Designing a nanobody against a mycobacterial amidohydrolase

A tryptophan on one of the target's helices sits in the middle of this site, among nonpolar side chains, a glutamate and two arginines. The target is an amidohydrolase from Mycobacteriaceae, possibly one domain of it, and the binder is a nanobody. Every structure and outcome here is a computed prediction, and none comes from an experiment.

Target sequence: MTVGIGLAGVHVLRGRDEGDSFQQGYELGRRVVHLVEDGTSPQTACETMVWADQIGRGARYSRAEVQARTAGCLEAVSDVTER

Starting nanobody: DVQLVESGGGLVQAGGSLRLSCAASGFTVGNAIMYWGRQAPGKGREWVSGIGPGGSIIAYASSVKGRFTISRDNAKNTLYLQMNNLKPEDTALYYCVKVTNLRDALIYGPDAADYWGQGTQVTVSS

Residues are numbered sequentially along each chain, not by an antibody scheme. At the start, binder Ile33, Tyr35, Trp47, Leu102 and Leu106 surround that tryptophan, target Trp51. Every edit is in the binder, and each trial is made from, and compared with, the best design so far.

Q: In CDR3, Leu106 lies against target Glu47, Val50, Trp51 and Val66 and has a backbone hydrogen bond to Gln54, while Ile107 rests on target Arg63. What does Leu106→Glu + Ile107→Leu do?

A: Predicted binding is reduced. Neither new residue keeps a steady contact, and binder Arg103 loses its salt bridge to target Glu47. A carboxylate probably suits this largely nonpolar patch poorly.

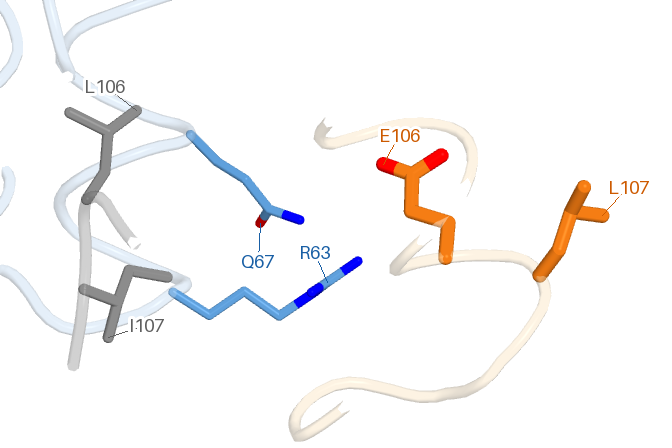
Leu106→Glu + Ile107→Leu near target Arg63 and Gln67, with the old binder overlaid on the new pose; old side chains are gray, new ones orange and target residues blue. The close-ups each come from a single predicted structure, whose polar contacts are dashed; the text follows the consensus of the predictions, so the two can differ.

Q: Leu102 in CDR3 contacts target Glu47, Thr48 and Trp51, and Arg103 pairs with that glutamate. How does Leu102→Ile + Arg103→Glu fare?

A: Predicted binding is about unchanged, so the starting design stays. Ile102 keeps target Glu47 and Trp51, and Glu103 forms a salt bridge with target Arg63. Position 103 can apparently trade one charged partner for another.

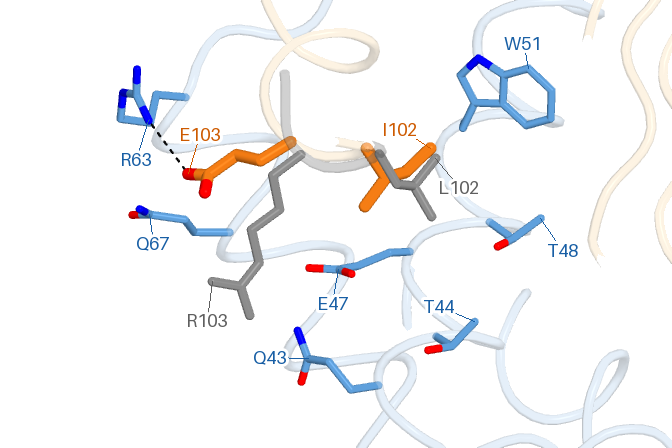
Leu102→Ile + Arg103→Glu with target Glu47, Trp51 and Arg63.

Q: With the same nonpolar contacts and salt bridge in play, what about Leu102→Lys + Arg103→Ser?

A: This variant is predicted to bind worse. Both positions lose steady contact, although binder Asp111 gains a salt bridge to target Arg60. Lysine likely covers target Trp51 less well, and serine is too short to replace the ion pair.

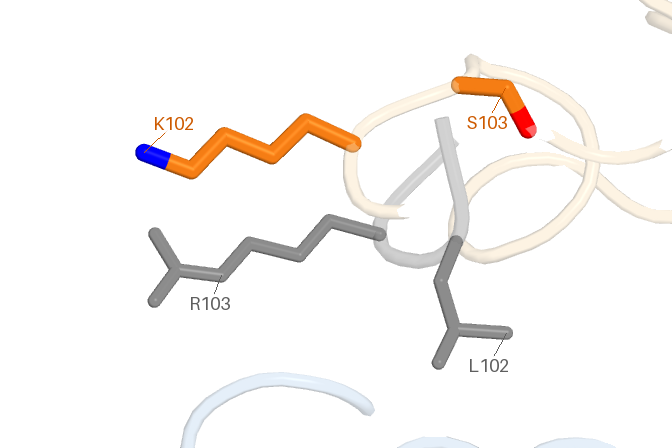
Leu102→Lys + Arg103→Ser, with the old binder overlaid on the new pose and no target residue near enough to draw.

Q: In CDR2, Gly52 grazes target Thr48, and Ile57 nestles against target Leu35, Thr48 and Met49. What follows from Gly52→Phe + Ile57→Tyr?

A: A large predicted loss follows, with no reliable binding pose. Two added rings may crowd a loop that already lies close to the helix.

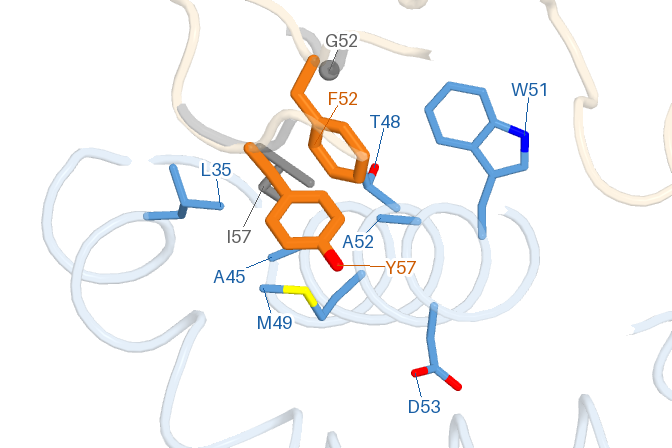
Gly52→Phe + Ile57→Tyr overlaid on the earlier pose, by target Leu35, Thr48 and Met49.

Q: Ser56 in CDR2 brushes target His34 and Leu35, and Gly109 in CDR3 brushes target Arg60. What is the effect of Ser56→Asn + Gly109→Tyr?

A: Predicted binding falls sharply, and the complex cannot be modelled with confidence. The loop may need glycine's small size or backbone freedom, though the asparagine could also be responsible.

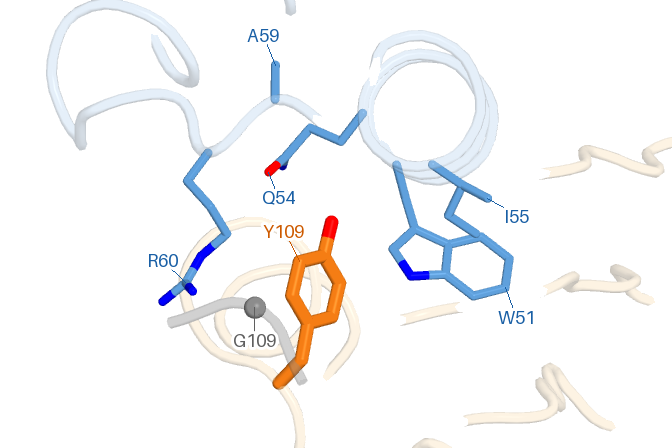
Gly109→Tyr overlaid on the earlier pose, by target Gln54, Ile55 and Arg60.

Q: Val99 in CDR3 lightly meets target Trp51, Leu102 presses on it, and Gly109 skims target Arg60. How does Val99→Thr + Leu102→Val + Gly109→Ser compare?

A: It is predicted to bind far worse, with no dependable pose. Thinner nonpolar cover for the tryptophan and the loss of the glycine are both plausible causes.

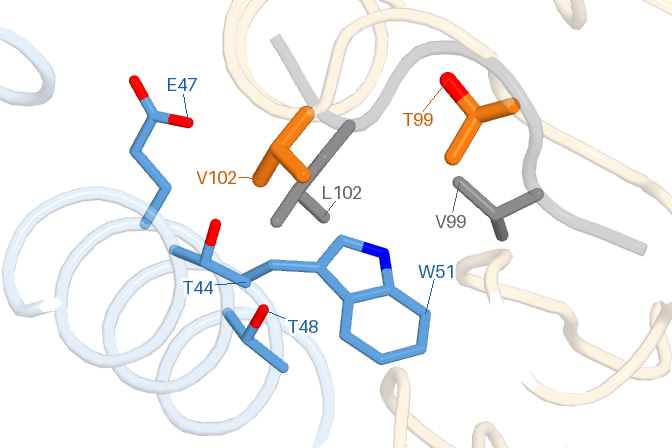
Val99→Thr + Leu102→Val with target Glu47, Thr48 and Trp51.

Q: Ile57 covers target Leu35, Thr48 and Met49, while Ala105 in CDR3 just reaches target Trp51. What comes of Ile57→Asn + Ala105→Met?

A: Predicted binding holds about level, and the edits are not kept. The nanobody docks differently: Asn57 makes a backbone hydrogen bond with target Trp51 and touches Ile55, and Met105 meets target Ala52. This therefore says little about whether asparagine suits the original pose.

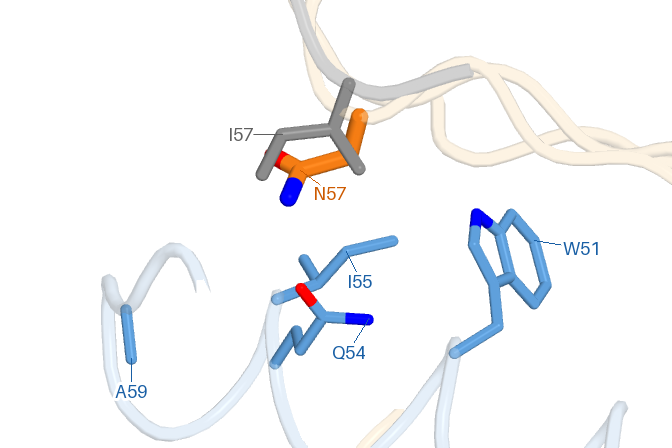
Ile57→Asn near target Trp51 and Ile55, with the old binder overlaid on the new pose.

Q: Gly50 in CDR2 has only marginal contact with target Trp51 and Ile55, as Gly109 does with target Arg60. What does Gly50→Leu + Gly109→Lys bring?

A: It brings a steep predicted loss and no credible pose. Gly109 is again a suspect, but a branched leucine might also fit badly at 50.

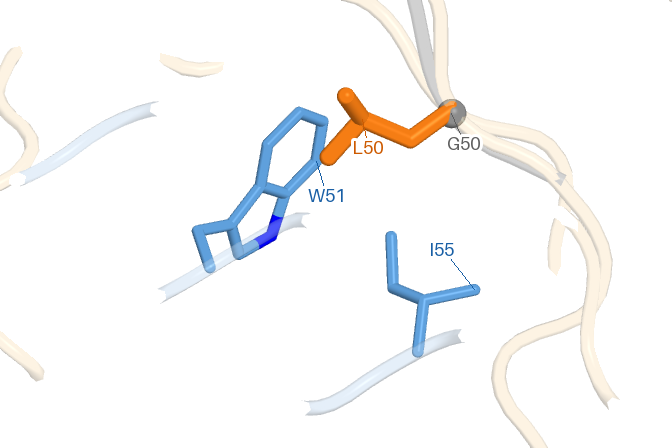
Gly50→Leu overlaid on the earlier pose, by target Trp51 and Ile55.

Q: Pro53 in CDR2 sits at the edge of target Thr48, and Leu102 touches target Glu47, Thr48 and Trp51. What happens with Pro53→Asn + Leu102→Ile?

A: Predicted binding is essentially unchanged, and the starting design remains. Asn53 finds no steady partner, while Ile102 again holds target Glu47 and Trp51. Isoleucine seems a fair substitute for leucine here.

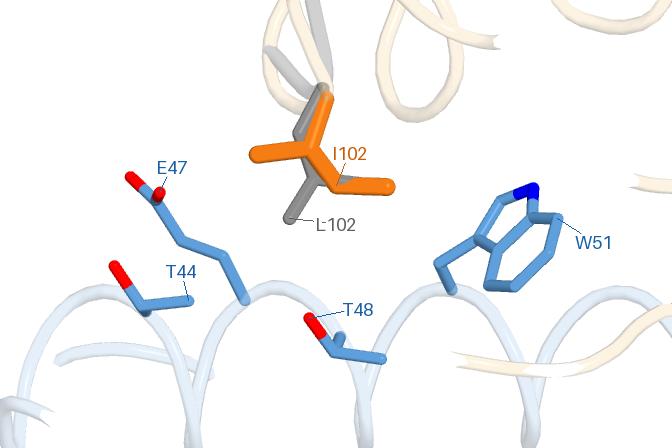
Leu102→Ile with target Glu47, Thr48 and Trp51.

Q: Leu102 lies between target Glu47 and Trp51, and Gly109 is near target Arg60. How does Leu102→Asp + Gly109→Ser turn out?

A: The pair is predicted to diminish binding greatly, leaving no trustworthy pose. Aspartate would put negative charge beside the target's glutamate, and the glycine is lost as well.

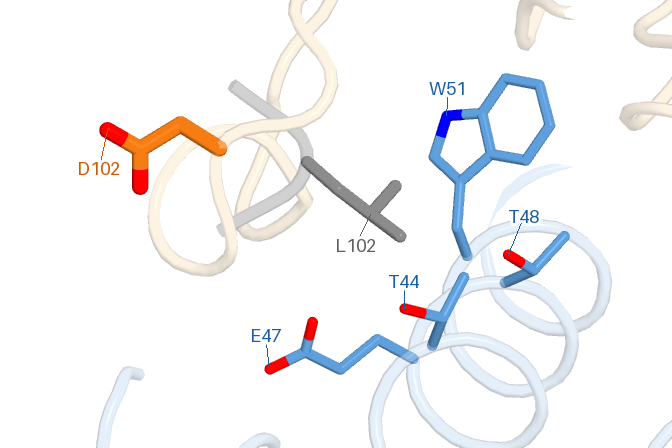
Leu102→Asp overlaid on the earlier pose, by target Glu47 and Trp51.

Q: Ile33 in CDR1 leans on target Trp51, and Asp111 in CDR3 grazes target Arg60. What is predicted for Ile33→Arg + Asp111→Tyr?

A: Binding is predicted to be much worse, and no pose is convincing. Removing an acid near the target's arginine may matter, but this trial cannot separate the edits.

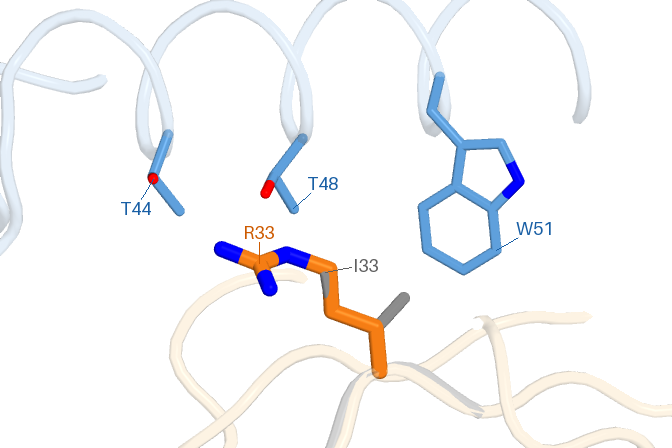
Ile33→Arg overlaid on the earlier pose, by target Thr44, Thr48 and Trp51.

Q: Gly50 scarcely reaches target Trp51 and Ile55, and Arg103 has its salt bridge to target Glu47. What does Gly50→Met + Arg103→Trp do?

A: Predicted binding is improved, and both edits are carried forward. Met50 contacts target Trp51, Ala52 and Ile55, while Trp103 spreads over target Arg63, Val66 and Gln67. Binder Val99 and Ala105 also close in on the target's tryptophan. The added buried surface probably outweighs the lost salt bridge.

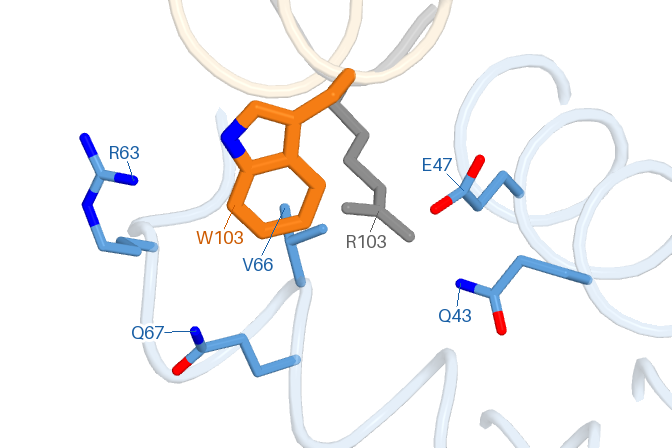
Arg103→Trp with target Glu47, Arg63, Val66 and Gln67.

Q: Leu102 and Ala105 now both touch target Trp51, and Trp103 covers target Arg63, Val66 and Gln67. How does Leu102→Met + Trp103→Glu + Ala105→Tyr fare?

A: The result is a predicted loss. Met102 keeps leucine's partners, Glu103 pairs with target Arg63, and Tyr105 only brushes the target's tryptophan. An ion pair may be a poor exchange for the broad ring at 103.

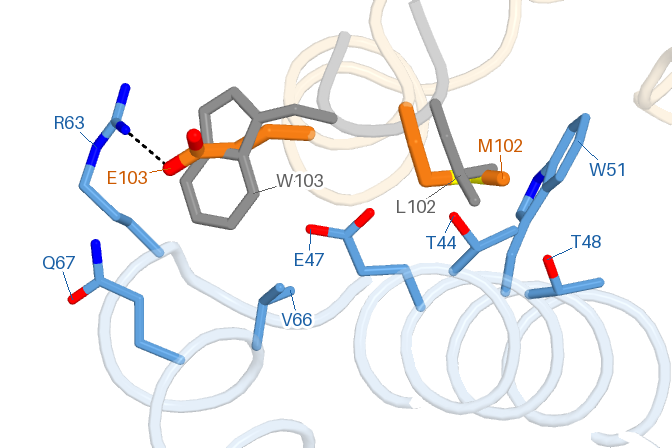
Leu102→Met + Trp103→Glu with target Glu47, Trp51 and Arg63.

Q: Ile33 rests on target Trp51, and Leu102 on target Glu47, Thr48 and Trp51. What follows from Ile33→Arg + Leu102→Ile?

A: These edits are predicted to boost binding, and both join the best design so far. Arg33 still lies on target Trp51, and adds a salt bridge to Glu47 and hydrogen bonds to Thr48 and the Thr44 backbone. Ile102 keeps target Glu47 and Trp51, and binder Trp103 gains a hydrogen bond to that glutamate. Since Ile102 appeared in two level trials, arginine is the likelier source of the gain. Its earlier loss may reflect Asp111→Tyr or the different background.

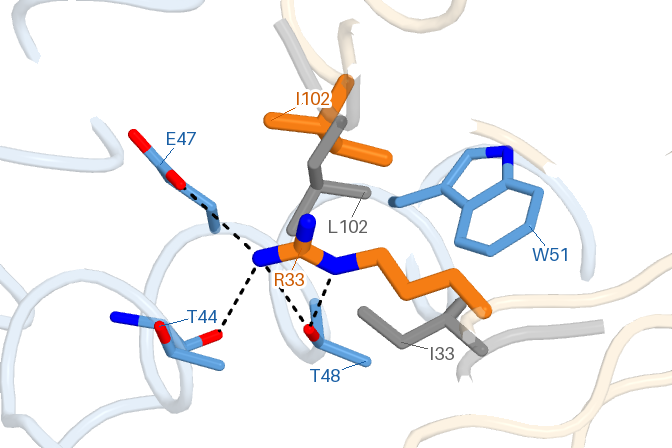
Ile33→Arg + Leu102→Ile with target Thr44, Glu47, Thr48 and Trp51.

Q: Gly30 in CDR1 has no steady contact, while Trp103 hydrogen bonds to target Glu47 and lies on Val66 and Gln67. What about Gly30→Ser + Trp103→Arg?

A: Predicted binding is reduced. Ser30 finds no partner either, and Arg103 bridges to target Glu47 but gives up the ring's other contacts. With binder Arg33 already serving that glutamate, a second arginine probably adds little.

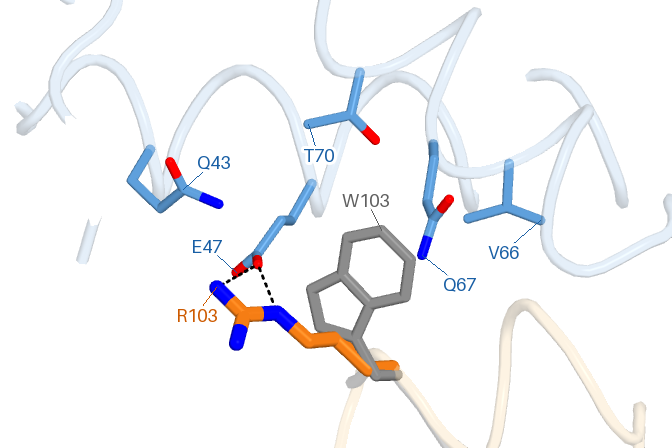
Trp103→Arg with target Glu47, Val66 and Gln67.

Q: Arg33 pairs with target Glu47, Leu106 sits against target Val50, Trp51 and Val66, and Gly109 skims target Arg60. What comes of Arg33→Glu + Leu106→Ser + Gly109→Val?

A: Predicted binding drops steeply, with no reliable pose. The edits set like charges together, shrink a nonpolar anchor and remove the glycine, any of which could contribute.

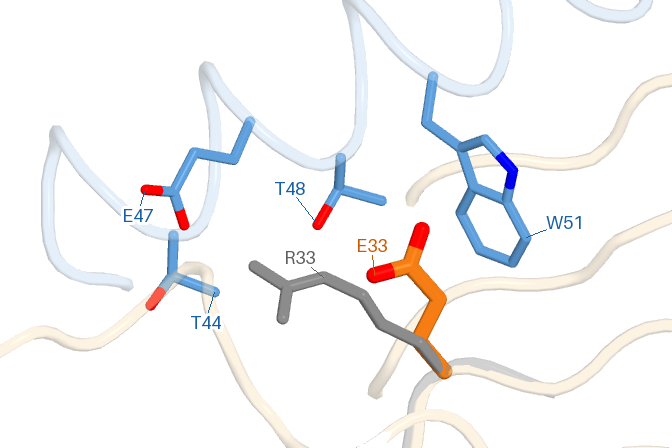
Arg33→Glu overlaid on the earlier pose, by target Glu47, Thr48 and Trp51.

Q: Ser56 now contacts target Leu35, and Ile57 covers target Leu35, Thr48 and Met49. How does Ser56→Tyr + Ile57→Ser compare?

A: It is predicted to bind far worse, and no pose emerges with confidence. Serine would likely leave the nonpolar patch uncovered, and tyrosine may be too bulky next door.

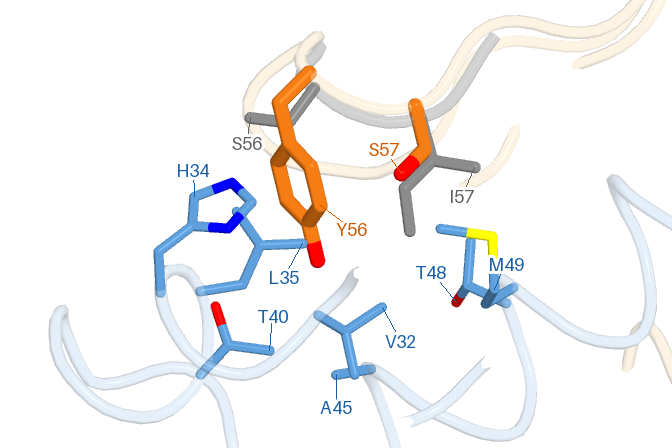
Ser56→Tyr + Ile57→Ser overlaid on the earlier pose, by target His34, Leu35 and Met49.

Q: Arg33 engages target Thr44, Glu47, Thr48 and Trp51, and Ile102 touches target Glu47 and Trp51. What is the effect of Arg33→Ser + Ile102→Met?

A: The predicted loss is large. Both new residues touch only target Trp51, and binder Trp103 loses its hydrogen bond to target Glu47. The collapse of the polar network around that glutamate is the likely reason.

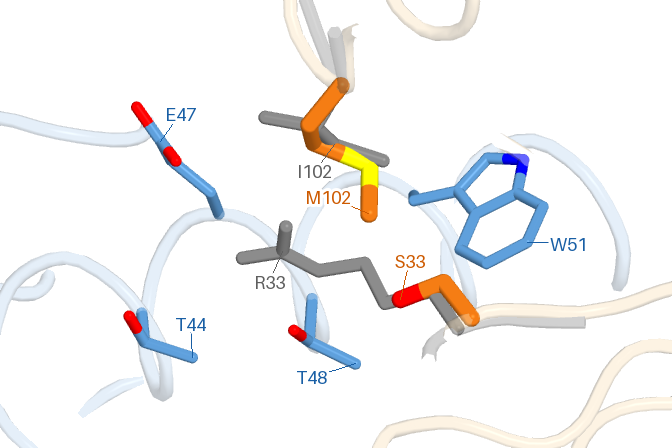
Arg33→Ser + Ile102→Met with target Thr44, Glu47, Thr48 and Trp51.

Q: Met50 contacts target Trp51, Ala52 and Ile55. In CDR3, Pro110 grazes target Arg60, and Ala113 has no steady partner. What does Met50→Gly + Pro110→Leu + Ala113→Pro bring?

A: It brings a predicted gain, and all three edits are kept. Gly50 only brushes the target, and Leu110 and Pro113 make no steady contact. Framework Trp47 of the binder leaves target Trp51 and gains target Gln54, Gly58 and Ala59, while binder Arg33 loses its bond to target Thr44. The edited residues' own contacts do not explain the gain, which may come from loop shape or room for the framework. Met50 appears dispensable in this setting.

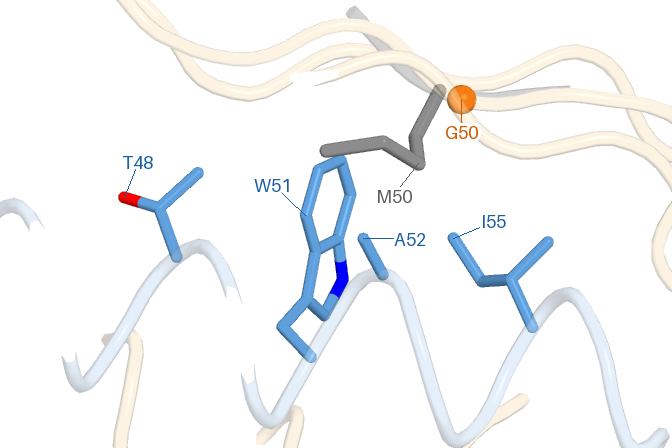
Met50→Gly with target Trp51, Ala52 and Ile55.

That design is the best overall and is predicted to bind far better than the start, with a confidently modelled interface. It carries Ile33→Arg + Leu102→Ile + Arg103→Trp + Pro110→Leu + Ala113→Pro.

Final nanobody: DVQLVESGGGLVQAGGSLRLSCAASGFTVGNARMYWGRQAPGKGREWVSGIGPGGSIIAYASSVKGRFTISRDNAKNTLYLQMNNLKPEDTALYYCVKVTNIWDALIYGLDAPDYWGQGTQVTVSS

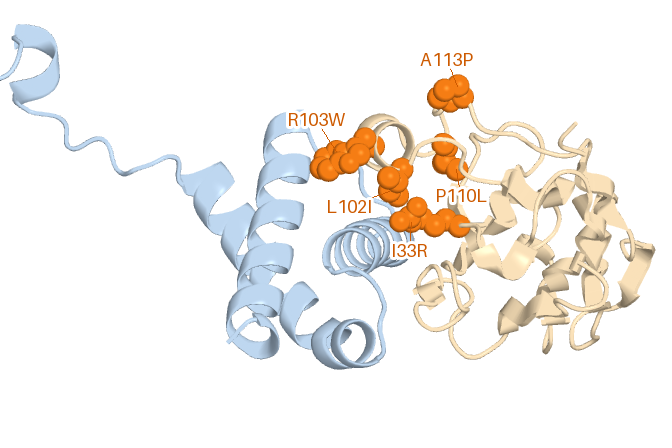
The whole final complex, with the target pale blue, the binder pale orange and side chains that differ from the start as orange spheres.

The predictions favor enclosing target Trp51 with binder Tyr35, Val99, Leu106 and isoleucine or leucine at 102. They favor arginine at 33, which lies on that ring while engaging target Glu47 and Thr48, and tryptophan at 103, which reaches target Glu47, Val66, Gln67 and Thr70. In this pose, binder Ile57 covers target Leu35 and Met49, and binder Trp47 and Ala59 cover target Ile55. Target Arg60 takes backbone hydrogen bonds from binder Ile107 and Tyr108 and a salt bridge from binder Asp111.

The predictions disfavor charged or small polar residues at binder 102 and 106, acidic or small ones at 33, and added rings at 52, 56 and 57. Every variant lacking Gly109 shows a large predicted loss, so keeping it is favored too. Because all these edits come in combination, the advice for any single position remains an inference.